Substitutions in a minibinder against UPF0235 protein C15orf40-like protein

The target is UPF0235 protein C15orf40-like protein, from Artiodactyla.

Target sequence: MLQFGDRCPVAVDPKGCVTIAIHATPGSKQNAVTDLTIEAVSVAIVAPRLEEEAELHLYLSKILELRKSGVVLDKGGRSCEKVVKLLASTTPEEILEKLKNKS

Starting binder sequence: QYLIRNFYKLKDYYIRIEIEEEEDENGIKNLLVRIYMRKVGGIYELLKKAKKKTEEKAKELFEKMDDADDDLEKTIKIIEEFFNQ

The predicted pose of the binder on its target:
Amino acid sequence: MLQFGDRCPVAVDPKGCVTIAIHATPGSKQNAVTDLTIEAVSVAIVAPRLEEEAELHLYLSKILELRKSGVVLDKGGRSCEKVVKLLASTTPEEILEKLKNKS
Amino acid sequence: QYLIRNFYKLKDYYIRIEIEEEEDENGIKNLLVRIYMRKVGGIYELLKKAKKKTEEKAKELFEKMDDADDDLEKTIKIIEEFFNQ
Repeated sequence: MLQFGDRCPVAVDPKGCVTIAIHATPGSKQNAVTDLTIEAVSVAIVAPRLEEEAELHLYLSKILELRKSGVVLDKGGRSCEKVVKLLASTTPEEILEKLKNKS
Repeated sequence: QYLIRNFYKLKDYYIRIEIEEEEDENGIKNLLVRIYMRKVGGIYELLKKAKKKTEEKAKELFEKMDDADDDLEKTIKIIEEFFNQ
């Protein structure tokens, strides 16, 4: 399994929640995880920028197999660089594996 | 203080629920809940705003919204009940 150096896009915040650094790109032809880097998970979203935030939230809920309320856009809101917080009981390793399977 | 945004898609509409922590005039921390709705292709408009909500009530709202399975009539009823509390 490929390890990221001293930074990982999937981490645990001080309160114990798993977080994901996301670089979102709107206007694609399909939803996809397009890259996994030490800085971020790149996600392409079908929708235009105005709808991107909603569709990203829905897509992540689907691929991570979590309830919609368990996936929260915590930082970055409307920017292409976002932080997603997961309120469900999970681990960074489980989340990274699911993201790799979708890449 | 934090800002949480959850999204729901209902046929031709998006719903965005925002939760923000705020202090009331007595210095007590409460939740401000805003619900926005837009038609696909349109813009978000504020539908409802409620102050002085607790984390327990917000969790209840989200759980009911998740369980509504994107059904429009159930979603409207859940929102109306939340704002009548």

All structures and changes in binding described here are computational predictions, not experimental observations.

1. F7→M, in the binder's first strand, underperforms the starting design in silico. The original ring rests against target helix residues E53, A54 and H57, and its backbone hydrogen-bonds to H57. With methionine, the binder cannot be placed reliably, so there are no new contacts to compare. A flexible chain may cover this helical surface less well than a flat ring. The starting design remains the baseline.

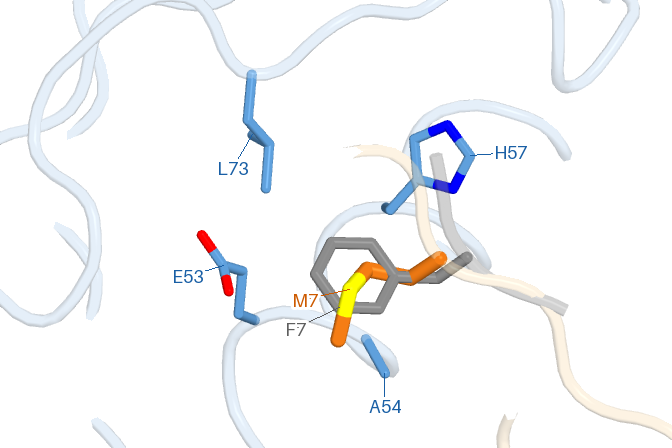
F7→M beside target E53, A54, H57 and L73, with the old side chain in gray, the new one in orange and target residues in blue. Throughout, dashed lines are the polar contacts of just the one model drawn; the text follows the consensus of the predictions, so the two can differ.

2. G41→A, in a binder loop, is inferior to the baseline by the score and is dropped. The glycine only grazes target E51, yet adding a methyl group leaves the modelled complex uncertain. So faint a contact does not explain the result. The loop may need a backbone shape or a close approach that only glycine readily allows.

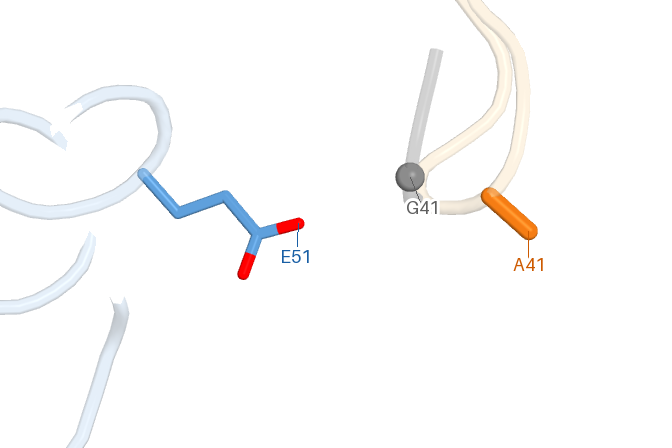
G41→A, shown with target E51.

3. D70→K, another loop substitution, underperforms in silico. Binder D70 forms a salt bridge with target K68, while the variant has no dependable bound arrangement. Reversing the charge would put two lysines near each other, plausibly turning attraction into repulsion. The aspartate stays.

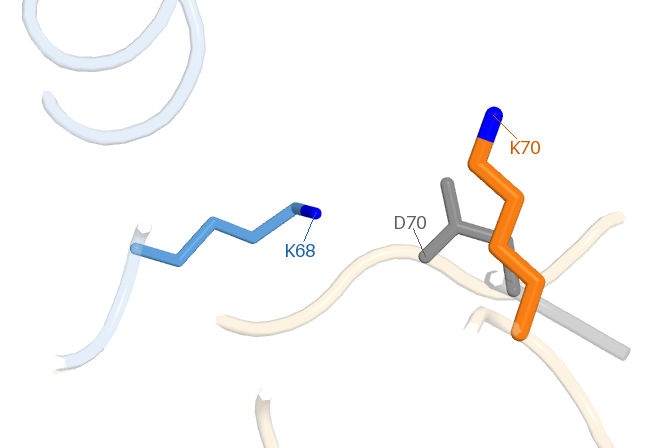
D70→K, shown with target K68.

4. V40→L/F62→L/D66→E is inferior by the score and is not kept. In the baseline, binder loop residue V40 brushes target E51, and F62 on the binder helix lies against target S69. Binder D66, on the same helix, forms a salt bridge with target R67 and hydrogen-bonds to the side chain and backbone of S69. The variant's placement is too uncertain to describe. Glutamate keeps the charge but may be too long for that network, although the three substitutions cannot be judged separately.

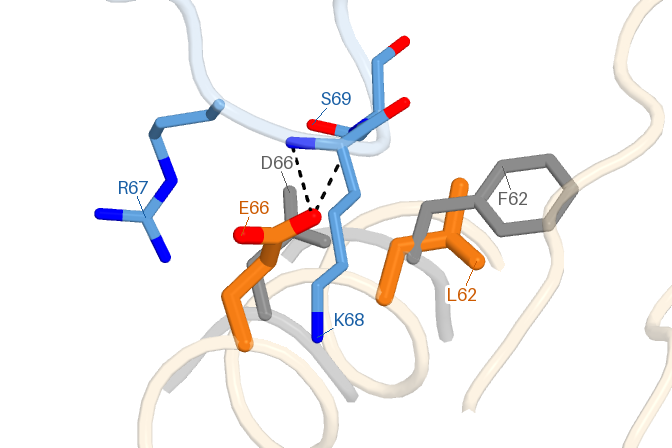
D66→E and F62→L near target R67, K68 and S69.

5. L3→V/I4→Q/Y8→W, all in the first strand, outperforms the baseline in silico by a wide margin. Where binder L3 only skims target L73 and D74, valine sits against target K75. Glutamine retains the isoleucine's contact with target V72, and tryptophan retains the tyrosine's contact with target K68. Unchanged neighbors gain too: binder R5 makes a backbone-to-backbone hydrogen bond with target L73 and contacts K75, while binder N6 hydrogen-bonds to the backbone of target K68. This suggests better pairing between the binder and target strands. Valine favors strand geometry, and tryptophan offers a broad face to a lysine, but no single substitution can be credited. All three enter the baseline.

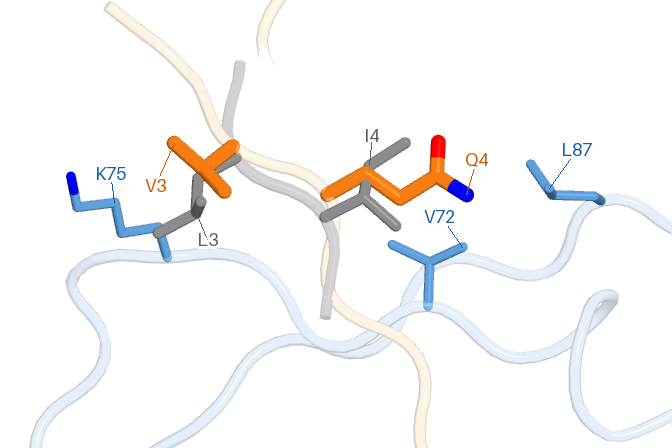
L3→V and I4→Q with target V72, K75 and L87.

6. R5→V/F7→Q/F62→S, spanning the first strand and the helix, underperforms the new baseline in silico. Valine keeps the backbone pairing with target L73 but gives up the arginine's salt bridge to target E53 and hydrogen bond to the D74 backbone. Binder Q7 still meets target A54 and H57 but no longer E53 or L73, and binder S62 hardly reaches target S69. Elsewhere, binder R16 and E18 gain salt bridges to target E53 and K75, respectively, while binder R38 loses its bridge to target E51. Removing two aromatic rings may cost more than the new charge pairs return. The baseline stands.

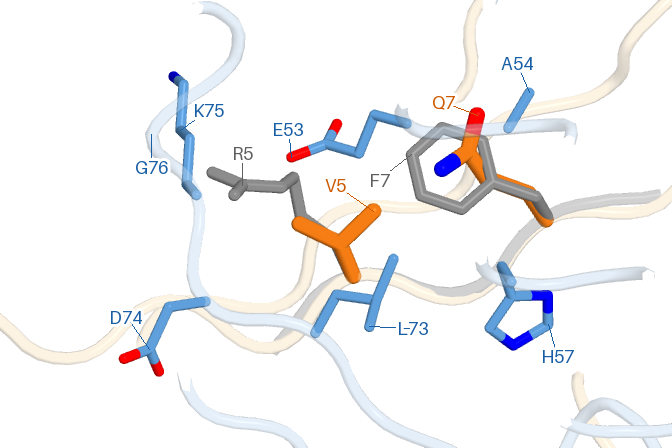
R5→V and F7→Q among target E53, A54, H57, L73, D74 and K75.

7. R5→M alone is superior by the score. Methionine also gives up the arginine's links to target E53 and D74, but it preserves the backbone bond to L73 and lies against both L73 and K75. Binder E18, in the second strand, gains a salt bridge with target K75, although binder R16 now brings a like charge near that lysine. A flexible nonpolar chain plausibly suits the leucine and the hydrocarbon stem of the lysine. The E18 bridge also appears in variant 6, so it does not guarantee improvement. M5 is carried forward.

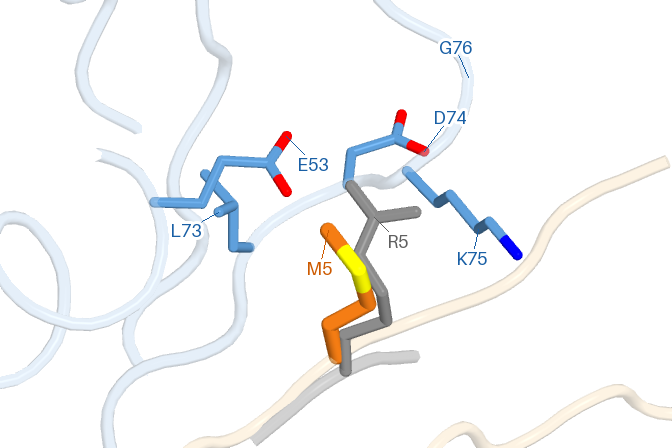
R5→M with target E53, L73, D74, K75 and G76.

8. With F7→Y, the design underperforms in silico. Tyrosine keeps the ring's contacts with target E53, A54 and H57 and adds a hydrogen bond to E53. Binder E18 loses its close fit against target K75, while binder R16 no longer crowds that lysine's charge. These mixed changes offer no clear explanation, though the new hydrogen bond may not repay the cost of taking a hydroxyl out of water. F7 is retained.

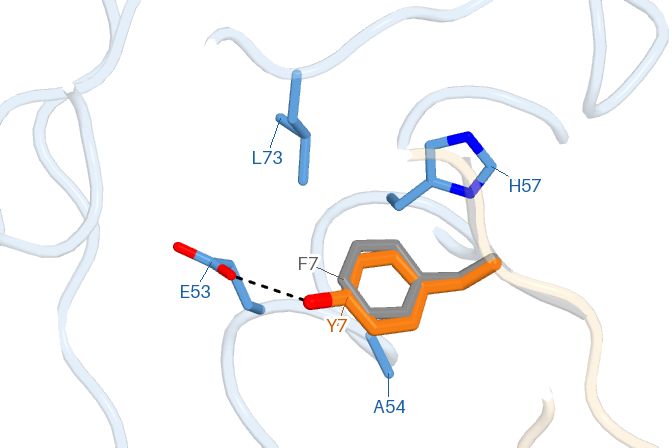
F7→Y beside target E53, A54, H57 and L73.

9. M5→Q/E18→S/F62→Y is inferior to the baseline by the score. Glutamine hydrogen-bonds to target E53 but loses the methionine's backbone pairing with L73 and its contacts with L73 and K75. Serine cannot replace the salt bridge to target K75, and binder V3 loses its hold on that residue too. Tyrosine still rests on target S69. New contacts from binder N6 to target S69 and binder Y14 to target L58 apparently do not compensate for the loosened strand pairing. None of the three is kept.

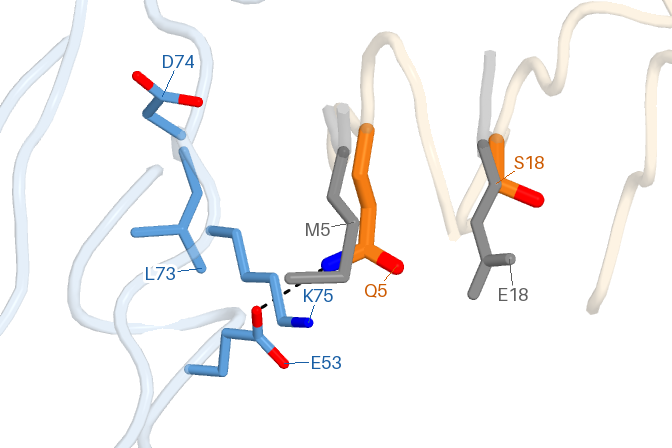
M5→Q and E18→S with target E53, L73, D74 and K75.

10. M5→F underperforms heavily in silico. The ring preserves the backbone bond to target L73, touches L73 and K75, and also reaches E53. Binder F7 gains contact with target L73, while binder E18 no longer lies against target K75. These contacts do not account for so large a drop. A rigid, bulky ring may fit poorly where methionine can bend, and M5 stays.

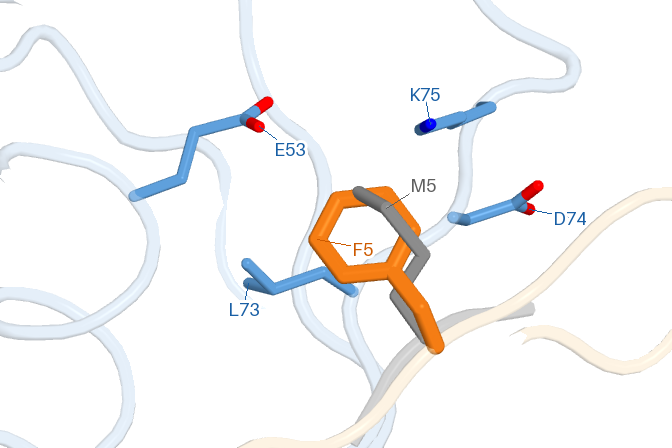
M5→F near target E53, L73, D74 and K75.

11. K9→Y, in the first strand, is far inferior by the score. The baseline lysine forms a salt bridge with target E55 and leans on target L58, whereas the variant yields no trustworthy complex. Tyrosine could in principle contact a leucine, but it cannot supply a positive charge, which is probably what this acidic part of the helix favors. The lysine remains.

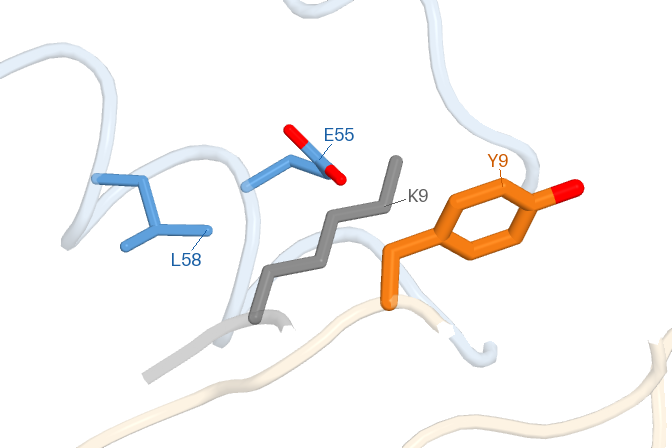
K9→Y, with the variant laid onto the earlier design's pose, beside target E55 and L58.

12. Y14→H/F62→N/E63→Y underperforms the baseline in silico by a large margin and is discarded. Binder Y14, in the second strand, covers target E51, A54 and E55 and hydrogen-bonds to both glutamates. On the binder helix, F62 meets target S69, and E63 only brushes target R67. No reliable placement emerges for the variant. The shorter histidine may fail to span the tyrosine's site, but the two helix substitutions could contribute as well.

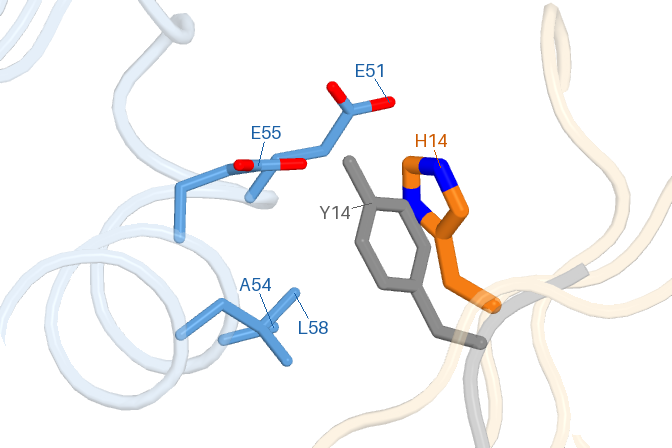
Y14→H, overlaid on the earlier design's pose, with target E51, A54, E55 and L58.

13. R38→K, in the third strand, outperforms the baseline in silico. Lysine keeps the salt bridge with target E51, and its chain rests against target L50, whereas arginine rests against E51 itself. The gain comes even though binder K9 loses contact with target L58 and binder Y14 loses its hydrogen bond to E51. The slimmer side chain may be better at combining a charge pair with a nonpolar contact. K38 joins the baseline.

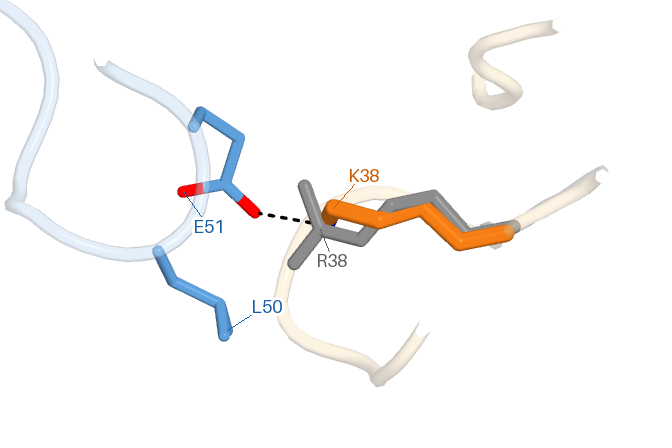
R38→K with target L50 and E51.

14. Q4→M is about level with the baseline by the score. Both side chains lie against target V72. In the variant, binder N6 loses a hydrogen bond to the backbone of target S69, and binder D66 sits less snugly against that serine. A more hydrophobic side chain seems to bring no net benefit here, so Q4 is kept.

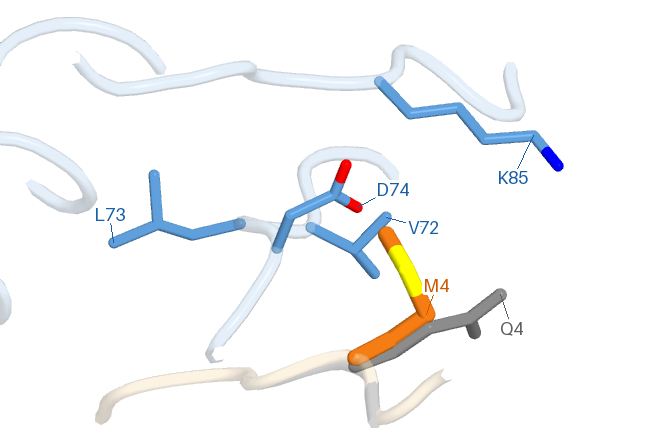
Q4→M near target V72, L73, D74 and K85.

15. V40→I performs much like the baseline in silico. Either loop residue makes only glancing contact with target E51, so the extra carbon probably has little to engage. Binder K9 regains contact with target L58 without an evident advantage. V40 stays.

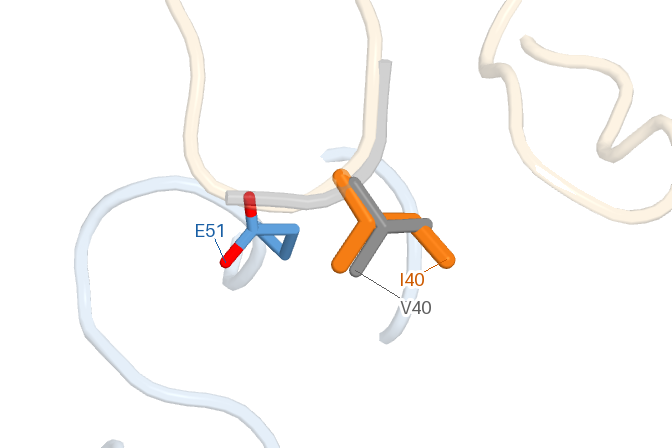
V40→I, shown with target E51.

16. Q4→I/F62→Q/D66→L is greatly inferior by the score and is not adopted. Isoleucine still meets target V72, but glutamine only skims target S69 and L87. Leucine remains against target R67 and S69, with a backbone hydrogen bond to R67, yet lacks the aspartate's salt bridge and its hydrogen bonds to S69. Binder V3 and N6 also lose hydrogen bonds to the backbones of target K75 and S69, respectively. Loss of the D66 network is a plausible cause, consistent with variant 4, but both variants also remove binder F62.

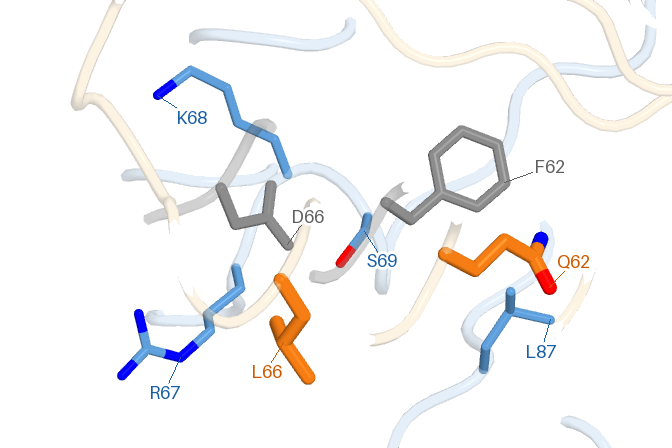
D66→L and F62→Q with target R67, K68, S69 and L87.

The best design overall is variant 13, which carries L3→V/I4→Q/R5→M/Y8→W/R38→K. It far outperforms the starting design in silico, and its interface is predicted with confidence.

Final binder sequence: QYVQMNFWKLKDYYIRIEIEEEEDENGIKNLLVRIYMKKVGGIYELLKKAKKKTEEKAKELFEKMDDADDDLEKTIKIIEEFFNQ

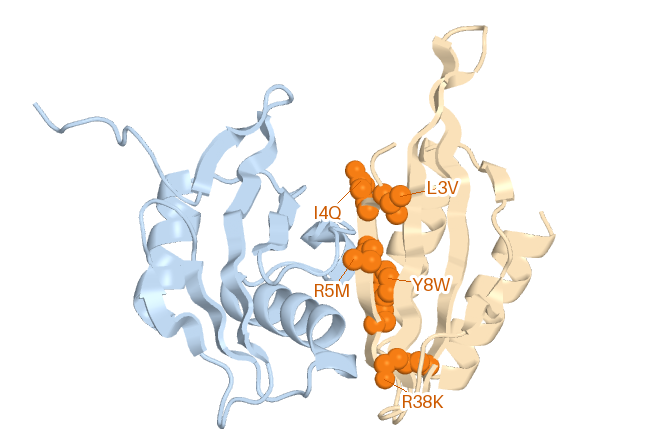
The whole final complex, with the target in pale blue, the binder in pale orange and side chains that differ from the start as orange spheres.

The predictions favor a binder whose first strand pairs with the target backbone at L73 and K75, through binder M5 and V3. Position 5 does best with a flexible nonpolar side chain, and binder E18 supplies a nearby negative charge for target K75. Position 4 accepts glutamine or methionine against target V72. Binder N6 hydrogen-bonds to the backbone of target K68, S69 and V71, and binder W8 covers K68, though the benefit of V3, Q4 and W8 is established only as a group.

Along the target helix, the predictions favor phenylalanine at binder position 7 and lysines at 9 and 38, facing target E55 and E51, with glycine at 41. Around target R67, K68 and S69, they favor the binder's acidic D66, D67 and D70. Of these, only D70 is tested alone, and support for D66 and the aromatic Y14 and F62 comes from combined substitutions. The changes to avoid are phenylalanine at 5, methionine or tyrosine at 7, tyrosine at 9, alanine at 41 and a positive charge at 70.